# Reviewing a minibinder against a Nudix hydrolase domain-containing protein

The starting design is a minibinder of 69 residues with no reliably predicted placement on its target, a Nudix hydrolase domain-containing protein from the Terrabacteria group. Nothing here has been assayed: every structure and every effect on binding is a model's prediction.

Target sequence: MPICINQNGDVFDEFLPVSEEEAAQMNLDFPITHALVVARNKDGFLLLHNTWKNHWELPGGILEPGESLRECAIREMAEETNQTSDHVTFRGMMKFRLKDGRIEYGGLFCADIDQERPFVINNEASRIVFWDGQQDIGYIDEIDKELLKYY

Starting binder sequence: VIFSVDPSELASAMFFRLSRKSSTRSLRRLLARFRAAVERLGAGDGDAEEREYYQQQAALIERELARRQ

This is the structural model for those sequences.
Amino acid sequence: MPICINQNGDVFDEFLPVSEEEAAQMNLDFPITHALVVARNKDGFLLLHNTWKNHWELPGGILEPGESLRECAIREMAEETNQTSDHVTFRGMMKFRLKDGRIEYGGLFCADIDQERPFVINNEASRIVFWDGQQDIGYIDEIDKELLKYY
Amino acid sequence: VIFSVDPSELASAMFFRLSRKSSTRSLRRLLARFRAAVERLGAGDGDAEEREYYQQQAALIERELARRQ
């Protein structure tokens, strides 16, 4: 049974709570395409507002050639939010079914942000927030909101 | 799993893959890399299928970036 579905029609089907070492050795039946980060500071969860999607989402993005999931997670968090962390921990693999029927995997990381850096304008995000889970900030992608539980 | 620079592995891993998390910045980087690969393979007779693959991937990325404007 799926874990959740977002408004775009993408399905979060399964979470595989494997170690990072196990994930690196896995032979998966579908491509591993991206990494996501659930990052926190004392005020809450790091989210970015995506300008062209017009919603709140987790930092992350697609793997580049030669890049590990960990490198991708760290790079995307820095590029999209200007945040970094010395405490990045792998949580497991996510299996998704996209609305067009394609299936893909992503790697989920968690991070603790000790010192907030100022937001820097970029091509993906118009702003960031550290969300306390209570404040009404507008629409958050349902899959990314669900993923906060995996911190 | 790490993407290899081997063209057949890259082709297999990247074919029709616009992930739910394909950021504009990542797509621009991929586009630049595919365009560079096309130029490096330009006159080579033995690499025509590989060159065509990179051209096709670049075209898909260009369409997606245009859609985001």
């Amino acid at each position: 049974m799926p874990i959740c579905i977002n408004q775009n029609g993408d399905v979060f089907d399964e979470f595989l709570p494997v170690s990072e070492e196990e994930a690196a050795q896995m032979n998966l039946d579908f491509p591993i395409t991206h990494a996501l980060v659930v990052a926190r500071n004392k005020d809450g969860f790091l989210l970015l507002h995506n300008t062209w999607k017009n919603h709140w989402e987790l930092p992350g993005g697609i793997l580049e050639p030669g890049e590990s999931l960990r490198e991708c997670a760290i790079r995307e968090m820095a590029e999209e939010t200007n945040q970094t962390s010395d405490h990045v921990t792998f949580r497991g693999m996510m299996k998704f079914r996209l609305k067009d029927g394609r299936i893909e995997y992503g790697g989920l990381f968690c991070a603790d942000i000790d010192q907030e850096r100022p937001f820097v304008i970029n091509n993906e995000a118009s702003r960031i927030v550290f969300w306390d889970g209570q404040q009404d900030i507008g629409y958050i992608d349902e899959i990314d909101k669900e993923l906060l539980k995996y911190y | 799993v790490i993407f290899s620079v081997d063209p057949s592995e890259l082709a297999s891993a990247m074919f029709f893959r616009l992930s739910r998390k394909s950021s504009t910045r990542s797509l621009r980087r991929l586009l630049a890399r595919f365009r560079a690969a096309v130029e490096r393979l330009g006159a080579g007779d033995g690499d025509a299928e590989e060159r065509e693959y990179y051209q096709q991937q670049a075209a898909l990325i260009e369409r997606e970036l245009a859609r985001r404007q």

Each mutant is built on the best design so far, called the reference, and compared with it. Mutations always refer to the binder.

## p.Ser23Lys

With p.Ser23Lys, the interface is predicted to bind better, and the mutant becomes the reference. The binder now has a defined pose. Its loop residue Lys23 forms salt bridges with target Glu57 and Glu80, hydrogen-bonds to the Gly60 backbone, and lies against Gly60, Glu80 and Glu124. A long, positively charged side chain plausibly anchors the loop among these carboxylates, which serine can neither reach as well nor neutralize.

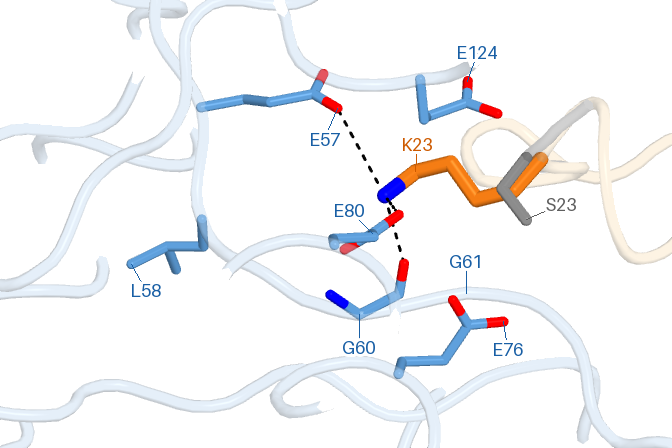
The p.Ser23Lys site near target Glu57, Gly60, Glu80 and Glu124, with the old side chain gray, the new one orange and target residues blue. The close-ups each come from a single predicted structure, whose polar contacts are dashed; the text counts only contacts that most of the models share.

## p.Arg20Trp

Against the target, p.Arg20Trp is predicted to outperform the reference, and it is carried forward. In the binder loop, Arg20 rests on target Phe96, Leu98 and Ile143 and pairs with Asp141 and Asp144. Tryptophan gives up the salt bridges but keeps that packing and the backbone hydrogen bonds to target Lys53 and Glu104, and adds a hydrogen bond to His34. The broad indole ring probably suits this hydrophobic patch better than a charged group does.

Elsewhere, binder Arg25 gains a backbone hydrogen bond to target Glu124 and binder Ser26 settles against target Glu64, while binder Lys21 loses touch with target Gly61 and Ile62.

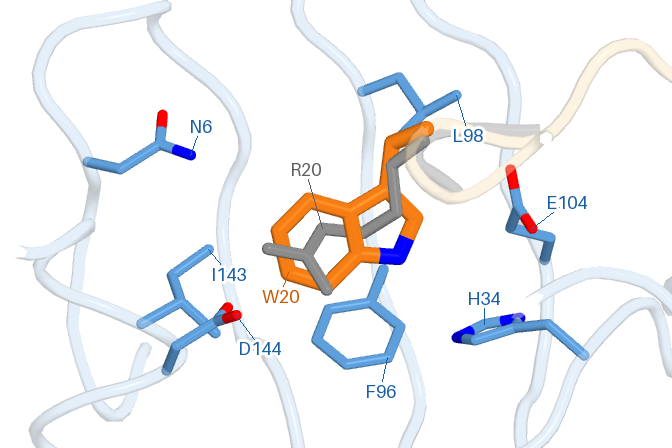
Close-up of p.Arg20Trp with target His34, Phe96, Leu98, Ile143 and Asp144.

## p.Glu50Gln

Predicted binding by p.Glu50Gln resembles that of the reference, which stays in place. Neither side chain at this helix 3 position engages the target consistently, so the charge appears unimportant. Binder Phe16 picks up target Thr33 and binder Arg25 drops its backbone hydrogen bond, with no evident net effect.

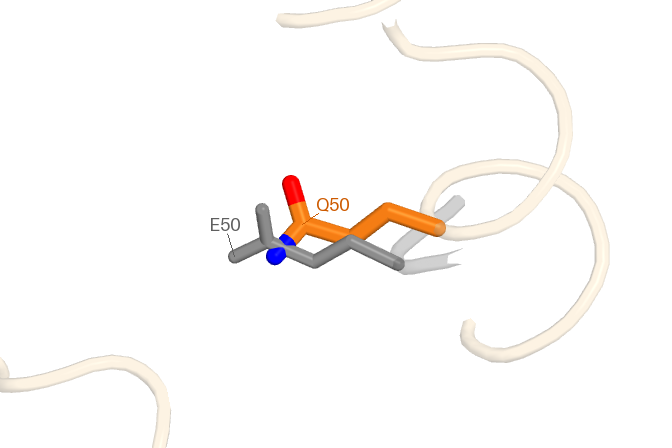
Close-up of p.Glu50Gln, with no target residue near enough to draw.

## p.Thr24His

The p.Thr24His interface is predicted to bind far worse, and the mutation is dropped. Both residues at this helix 2 position hydrogen-bond to target Glu124 through the backbone, and histidine adds packing on target Trp52. However, binder Lys23 loses its packing on target Glu80 while gaining Gly61, and binder Ser26 parts from target Glu64, which binder Arg33 now pairs with. The bulkier ring may unsettle its neighbours at a cost that the added contacts cannot repay.

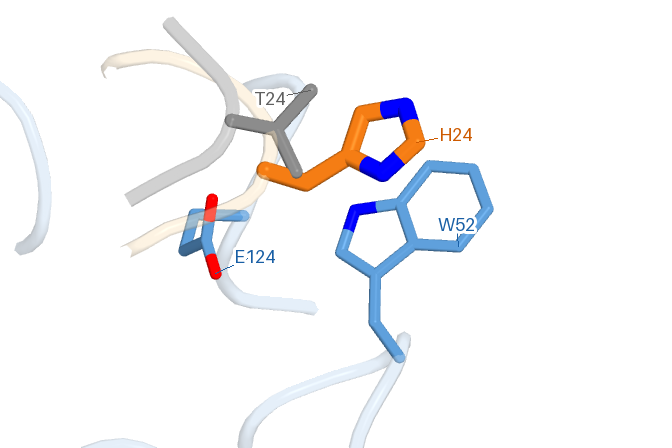
Close-up of p.Thr24His with target Trp52 and Glu124.

## p.Arg25Pro

In the model, p.Arg25Pro performs better than the reference and replaces it. Arg25, in helix 2, leans on target Glu79 and makes a backbone hydrogen bond to Glu124; proline only grazes these and Asn123. Meanwhile, binder Phe15 gains target Pro31 and binder Phe16 gains target Thr33 and Ile62, although binder Leu30 leaves target Pro65. Proline is often favourable near the start of a helix, so the benefit may come from stiffening the backbone beside the binding loop.

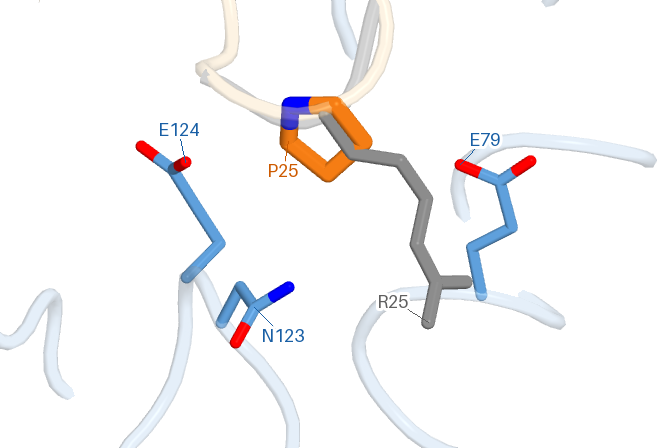
Close-up of p.Arg25Pro with target Glu79, Asn123 and Glu124.

## p.Met14Lys

Computed binding by p.Met14Lys is similar to that of the reference, so methionine stays. Neither residue has a persistent target contact from this helix 1 position. Binder Phe16 loses its packing on target Ile62 and Leu63, which suggests some tolerance in how that ring sits.

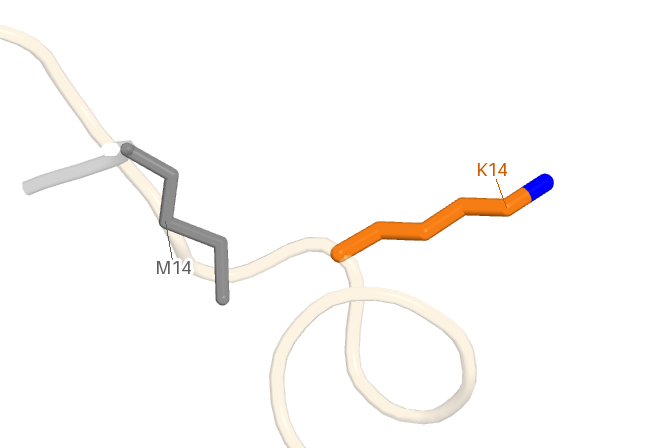
Close-up of p.Met14Lys, with the old binder laid onto the new pose and no target residue close enough to show.

## p.Pro7Arg, p.Lys23Ser and p.Val38Ile

With p.Pro7Arg, p.Lys23Ser and p.Val38Ile together, the interface is expected to bind worse, and none is kept. Positions 7 in helix 1 and 38 in helix 2 make no lasting target contact before or after. Ser23 hydrogen-bonds to target Glu76 but forfeits the lysine's salt bridges and other contacts. Binder Phe16 and Leu18 also lose packing, while Leu30 regains some. The reversion at 23 is the likeliest cause, given the earlier result for p.Ser23Lys alone, though this mutant cannot separate the mutations.

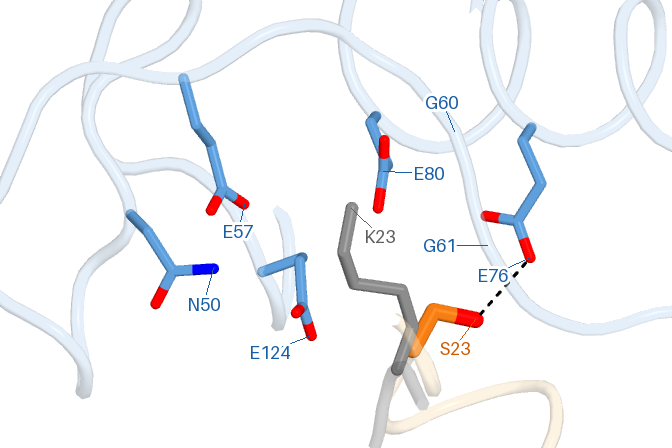
Close-up of p.Lys23Ser with target Glu57, Gly60, Glu76, Glu80 and Glu124.

## p.Phe16Tyr, p.Arg29Val and p.Arg68Lys

The mutant combining p.Phe16Tyr, p.Arg29Val and p.Arg68Lys is predicted to perform far worse than the reference and is discarded. It cannot be placed reliably on the target. In the reference, Phe16 in helix 1 covers target Thr33, Ile62 and Leu63; Arg29 in helix 2 pairs with target Glu64 and Glu79; and Arg68 in helix 3 rests on target Trp52. An added hydroxyl, a missing charge or a lost guanidinium could each matter, and the blame cannot be assigned.

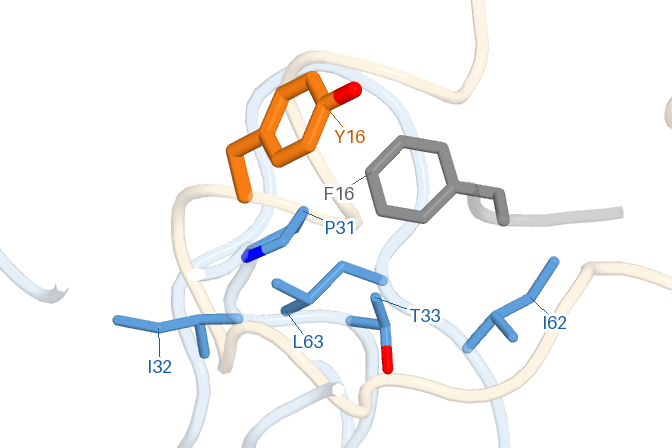
Close-up of p.Phe16Tyr with target Thr33, Ile62 and Leu63, the mutant laid onto the earlier design's pose.

## p.Lys21Val

Predicted binding by p.Lys21Val falls far behind that of the reference, so lysine is retained. The mutant has no dependable pose. Lys21 extends from the binder loop along target His34 and Leu36 to form salt bridges with Glu57 and Asp144, despite the nearby positive charge of target Lys53. Short, branched valine offers neither the reach nor the charge, which probably explains the loss.

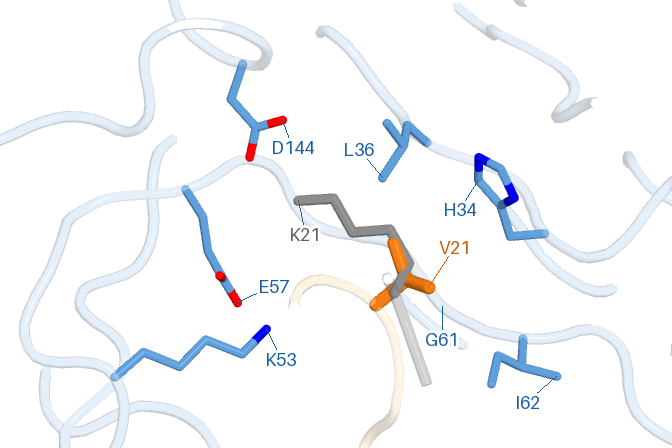
Close-up of p.Lys21Val with target His34, Leu36, Lys53, Glu57 and Asp144.

## p.Arg29Asn

For p.Arg29Asn, the modelled interface binds far worse, and the mutation is not adopted. Arg29 bridges target Glu64 and Glu79, even with target Arg75 close by, whereas asparagine holds no stable contact. The pose shifts: binder Lys23 pairs with target Glu76, binder Thr24 and Pro25 meet target Trp52, and binder Phe15 and Phe16 lose contacts with target Pro31, Thr33 and Ile62. Arginine thus appears to help fix the binder's orientation, and its removal may also have hurt the earlier mutant containing p.Arg29Val.

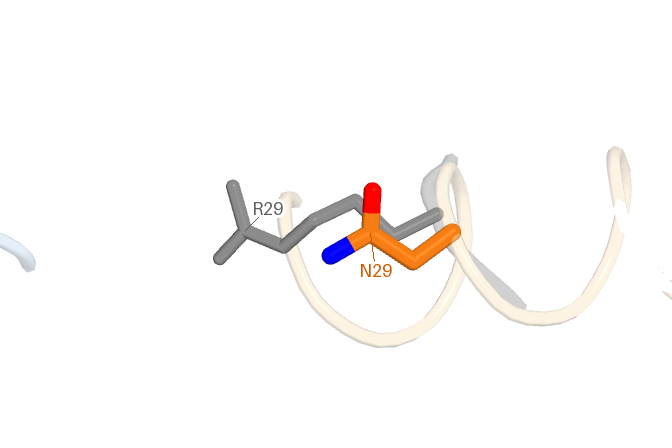
Close-up of p.Arg29Asn, with the old binder laid onto the new pose and no target residue within drawing range.

## p.Asp45Gly

Against the target, p.Asp45Gly is computed to perform on par with the reference, which is unchanged. This loop position has no regular contact with the target as either residue, so losing a charge and adding flexibility seem to matter little.

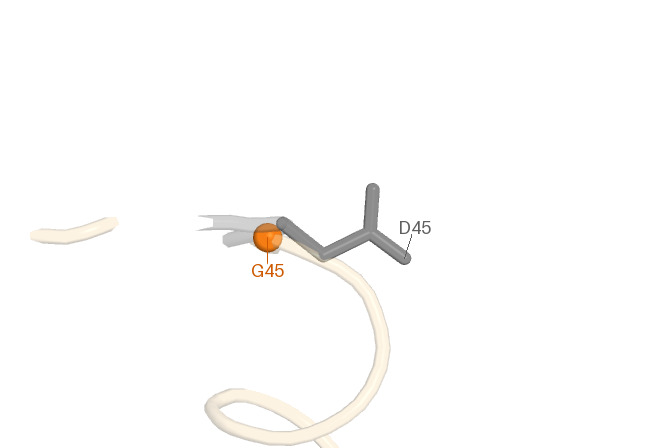
Close-up of p.Asp45Gly, where no target residue is close enough to appear.

## p.Pro7Leu

Predicted binding by p.Pro7Leu matches that of the reference, and proline stays. Like proline and arginine at this helix 1 position, leucine finds no steady partner on the target. Proline is evidently not required here.

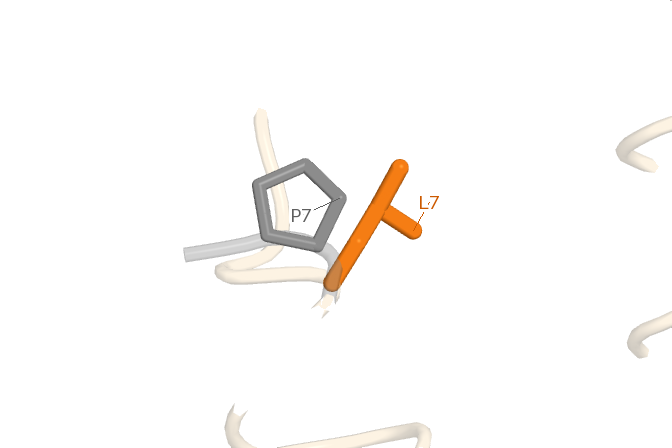
Close-up of p.Pro7Leu, with no target residue near enough to include.

## p.Ile2Val, p.Phe3Trp and p.Glu9Arg

With p.Ile2Val, p.Phe3Trp and p.Glu9Arg, the interface is predicted to bind no differently, and the reference stands. In the N-terminal loop, previously without stable contacts, Val2 brushes target Gly66 and Glu67, and Trp3 brushes target Ile32 and Leu63. In helix 1, Arg9 loses the glutamate's packing on target Pro65, which binder Leu30 now touches. Binder Phe16 loses target Thr33, Ile62 and Leu63. These changes may offset one another or each count for little.

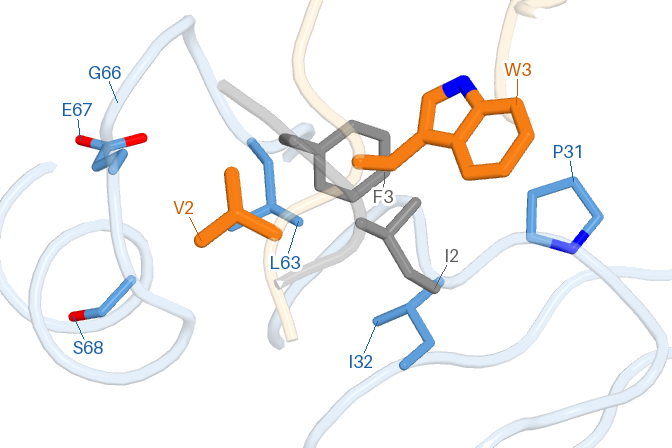
Close-up of p.Phe3Trp and p.Ile2Val with target Ile32, Leu63, Gly66 and Glu67.

## p.Ser22Pro

The p.Ser22Pro mutant is expected to perform far worse than the reference and is set aside. No reliable pose emerges. Ser22 sits against target Ile62, between binder Lys21 and Lys23. Proline restricts backbone angles and removes the amide hydrogen, so it may prevent the loop shape that presents both lysines to the target.

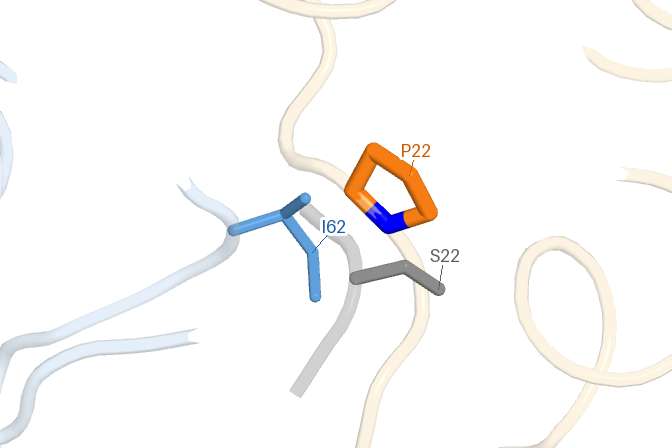
Close-up of p.Ser22Pro with target Ile62.

## p.Phe3Met

Modelled binding by p.Phe3Met is comparable to that of the reference, so phenylalanine remains. Neither residue keeps hold of the target from the N-terminal loop. Together with the glancing contacts of tryptophan, this suggests that position 3 contributes little.

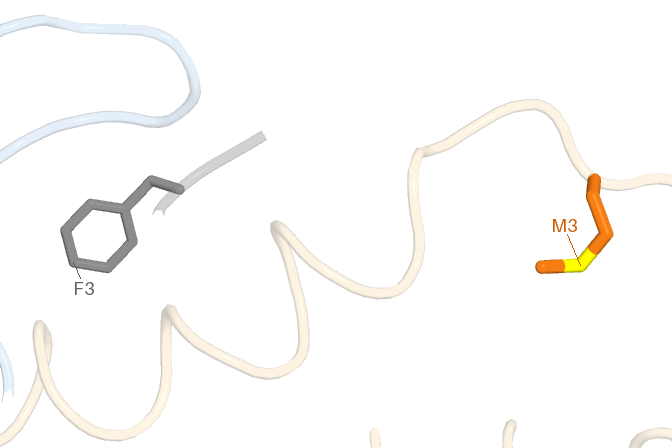
Close-up of p.Phe3Met, with the old binder laid onto the new pose and no target residue near enough to draw.

## p.Glu9Asn, p.Ser19Phe and p.Arg29Lys

For the combination of p.Glu9Asn, p.Ser19Phe and p.Arg29Lys, the interface is predicted to bind far worse, and all are dropped. The binder has no trustworthy pose. In the reference, Glu9 touches target Pro65, loop residue Ser19 hydrogen-bonds to target Glu104, and Arg29 pairs with target Glu64 and Glu79. Phenylalanine lacks the serine hydroxyl and may crowd the loop; lysine keeps arginine's charge but not its geometry. No mutation is isolated, so whether lysine could serve at 29 remains open.

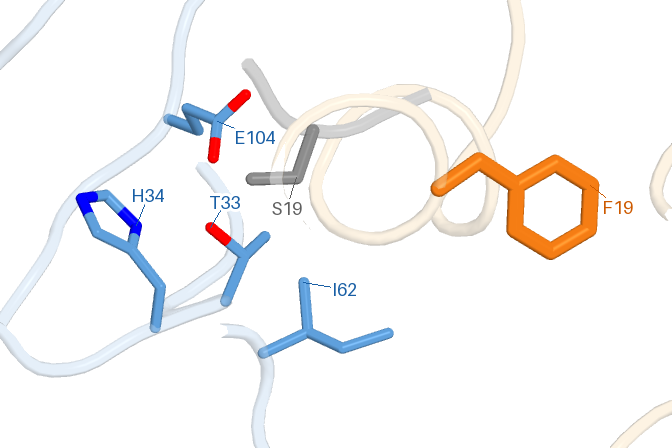
Close-up of p.Ser19Phe with target Thr33, His34, Ile62 and Glu104, the mutant laid onto the earlier design's pose.

## p.Ala11Asp, p.Ser12Lys and p.Arg28Gln

Together, p.Ala11Asp, p.Ser12Lys and p.Arg28Gln are predicted to perform better than the reference, and this mutant takes its place. Positions 11 and 12 in helix 1 have no sustained target contacts before or after. In helix 2, Arg28 only skims target Asn123, whereas Gln28 hydrogen-bonds to it, as paired amides readily can. That bond is a plausible contributor, but the helix 1 mutations could act indirectly, so the credit belongs to the set.

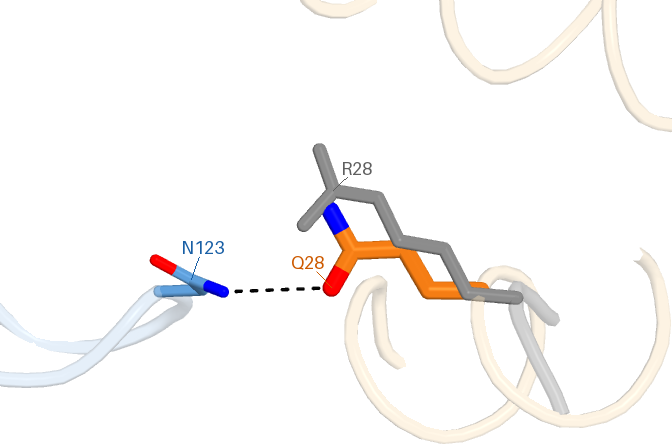
Close-up of p.Arg28Gln with target Asn123.

## p.Gly42Ala

Computed binding by p.Gly42Ala resembles that of the reference, and glycine is kept. Alanine generally favours a helix more than glycine does, but neither residue at this helix 2 position engages the target, and no benefit shows.

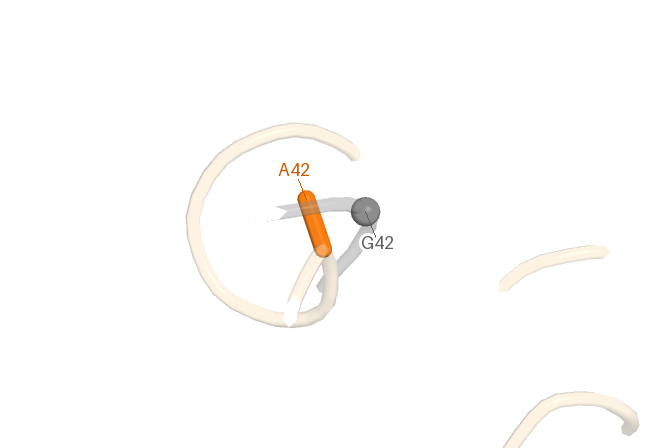
Close-up of p.Gly42Ala, with no target residue close enough to show.

## The final design

The best design overall carries p.Ala11Asp, p.Ser12Lys, p.Arg20Trp, p.Ser23Lys, p.Arg25Pro and p.Arg28Gln. It is predicted to bind far better than the starting design, with a confidently modelled interface.

Final binder sequence: VIFSVDPSELDKAMFFRLSWKSKTPSLQRLLARFRAAVERLGAGDGDAEEREYYQQQAALIERELARRQ

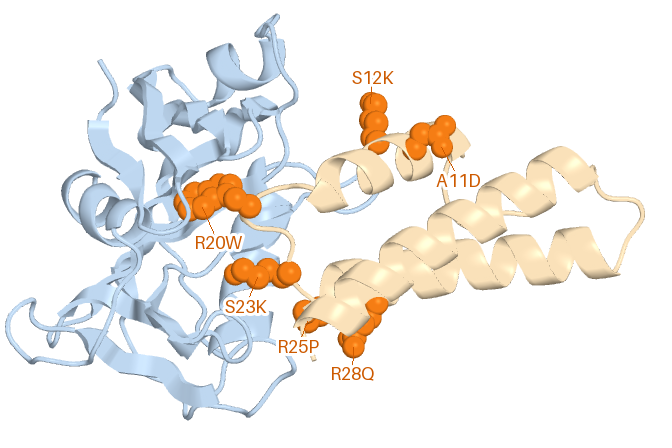
The whole final complex, with the target pale blue, the binder pale orange and side chains that differ from the start as orange spheres.

## What this target wants from a binder

The predictions favour an interface centred on binder positions 19 to 24. Long, positive side chains suit the target's acidic residues: Lys21 for Glu57 and Asp144, Lys23 for Glu57 and Glu80, and, further along, Arg29 for Glu64 and Glu79. Position 20 does better with a large aromatic, tryptophan, against target Phe96, Leu98 and Ile143. Small polar residues fit at 19, 22 and 24, although position 19 is not tested alone.

Around this core, the predictions favour proline at 25 and, less certainly, glutamine at 28 facing target Asn123. Binder Phe15 and Phe16 cover the target surface around Pro31, Thr33 and Ile62, though Phe16 can lose contacts without a clear penalty. Single mutations at binder positions 3, 7, 14, 42, 45 and 50 change little.

The predictions argue against short, uncharged residues at 21, 23 or 29, proline at 22, and a bulky ring such as histidine at 24.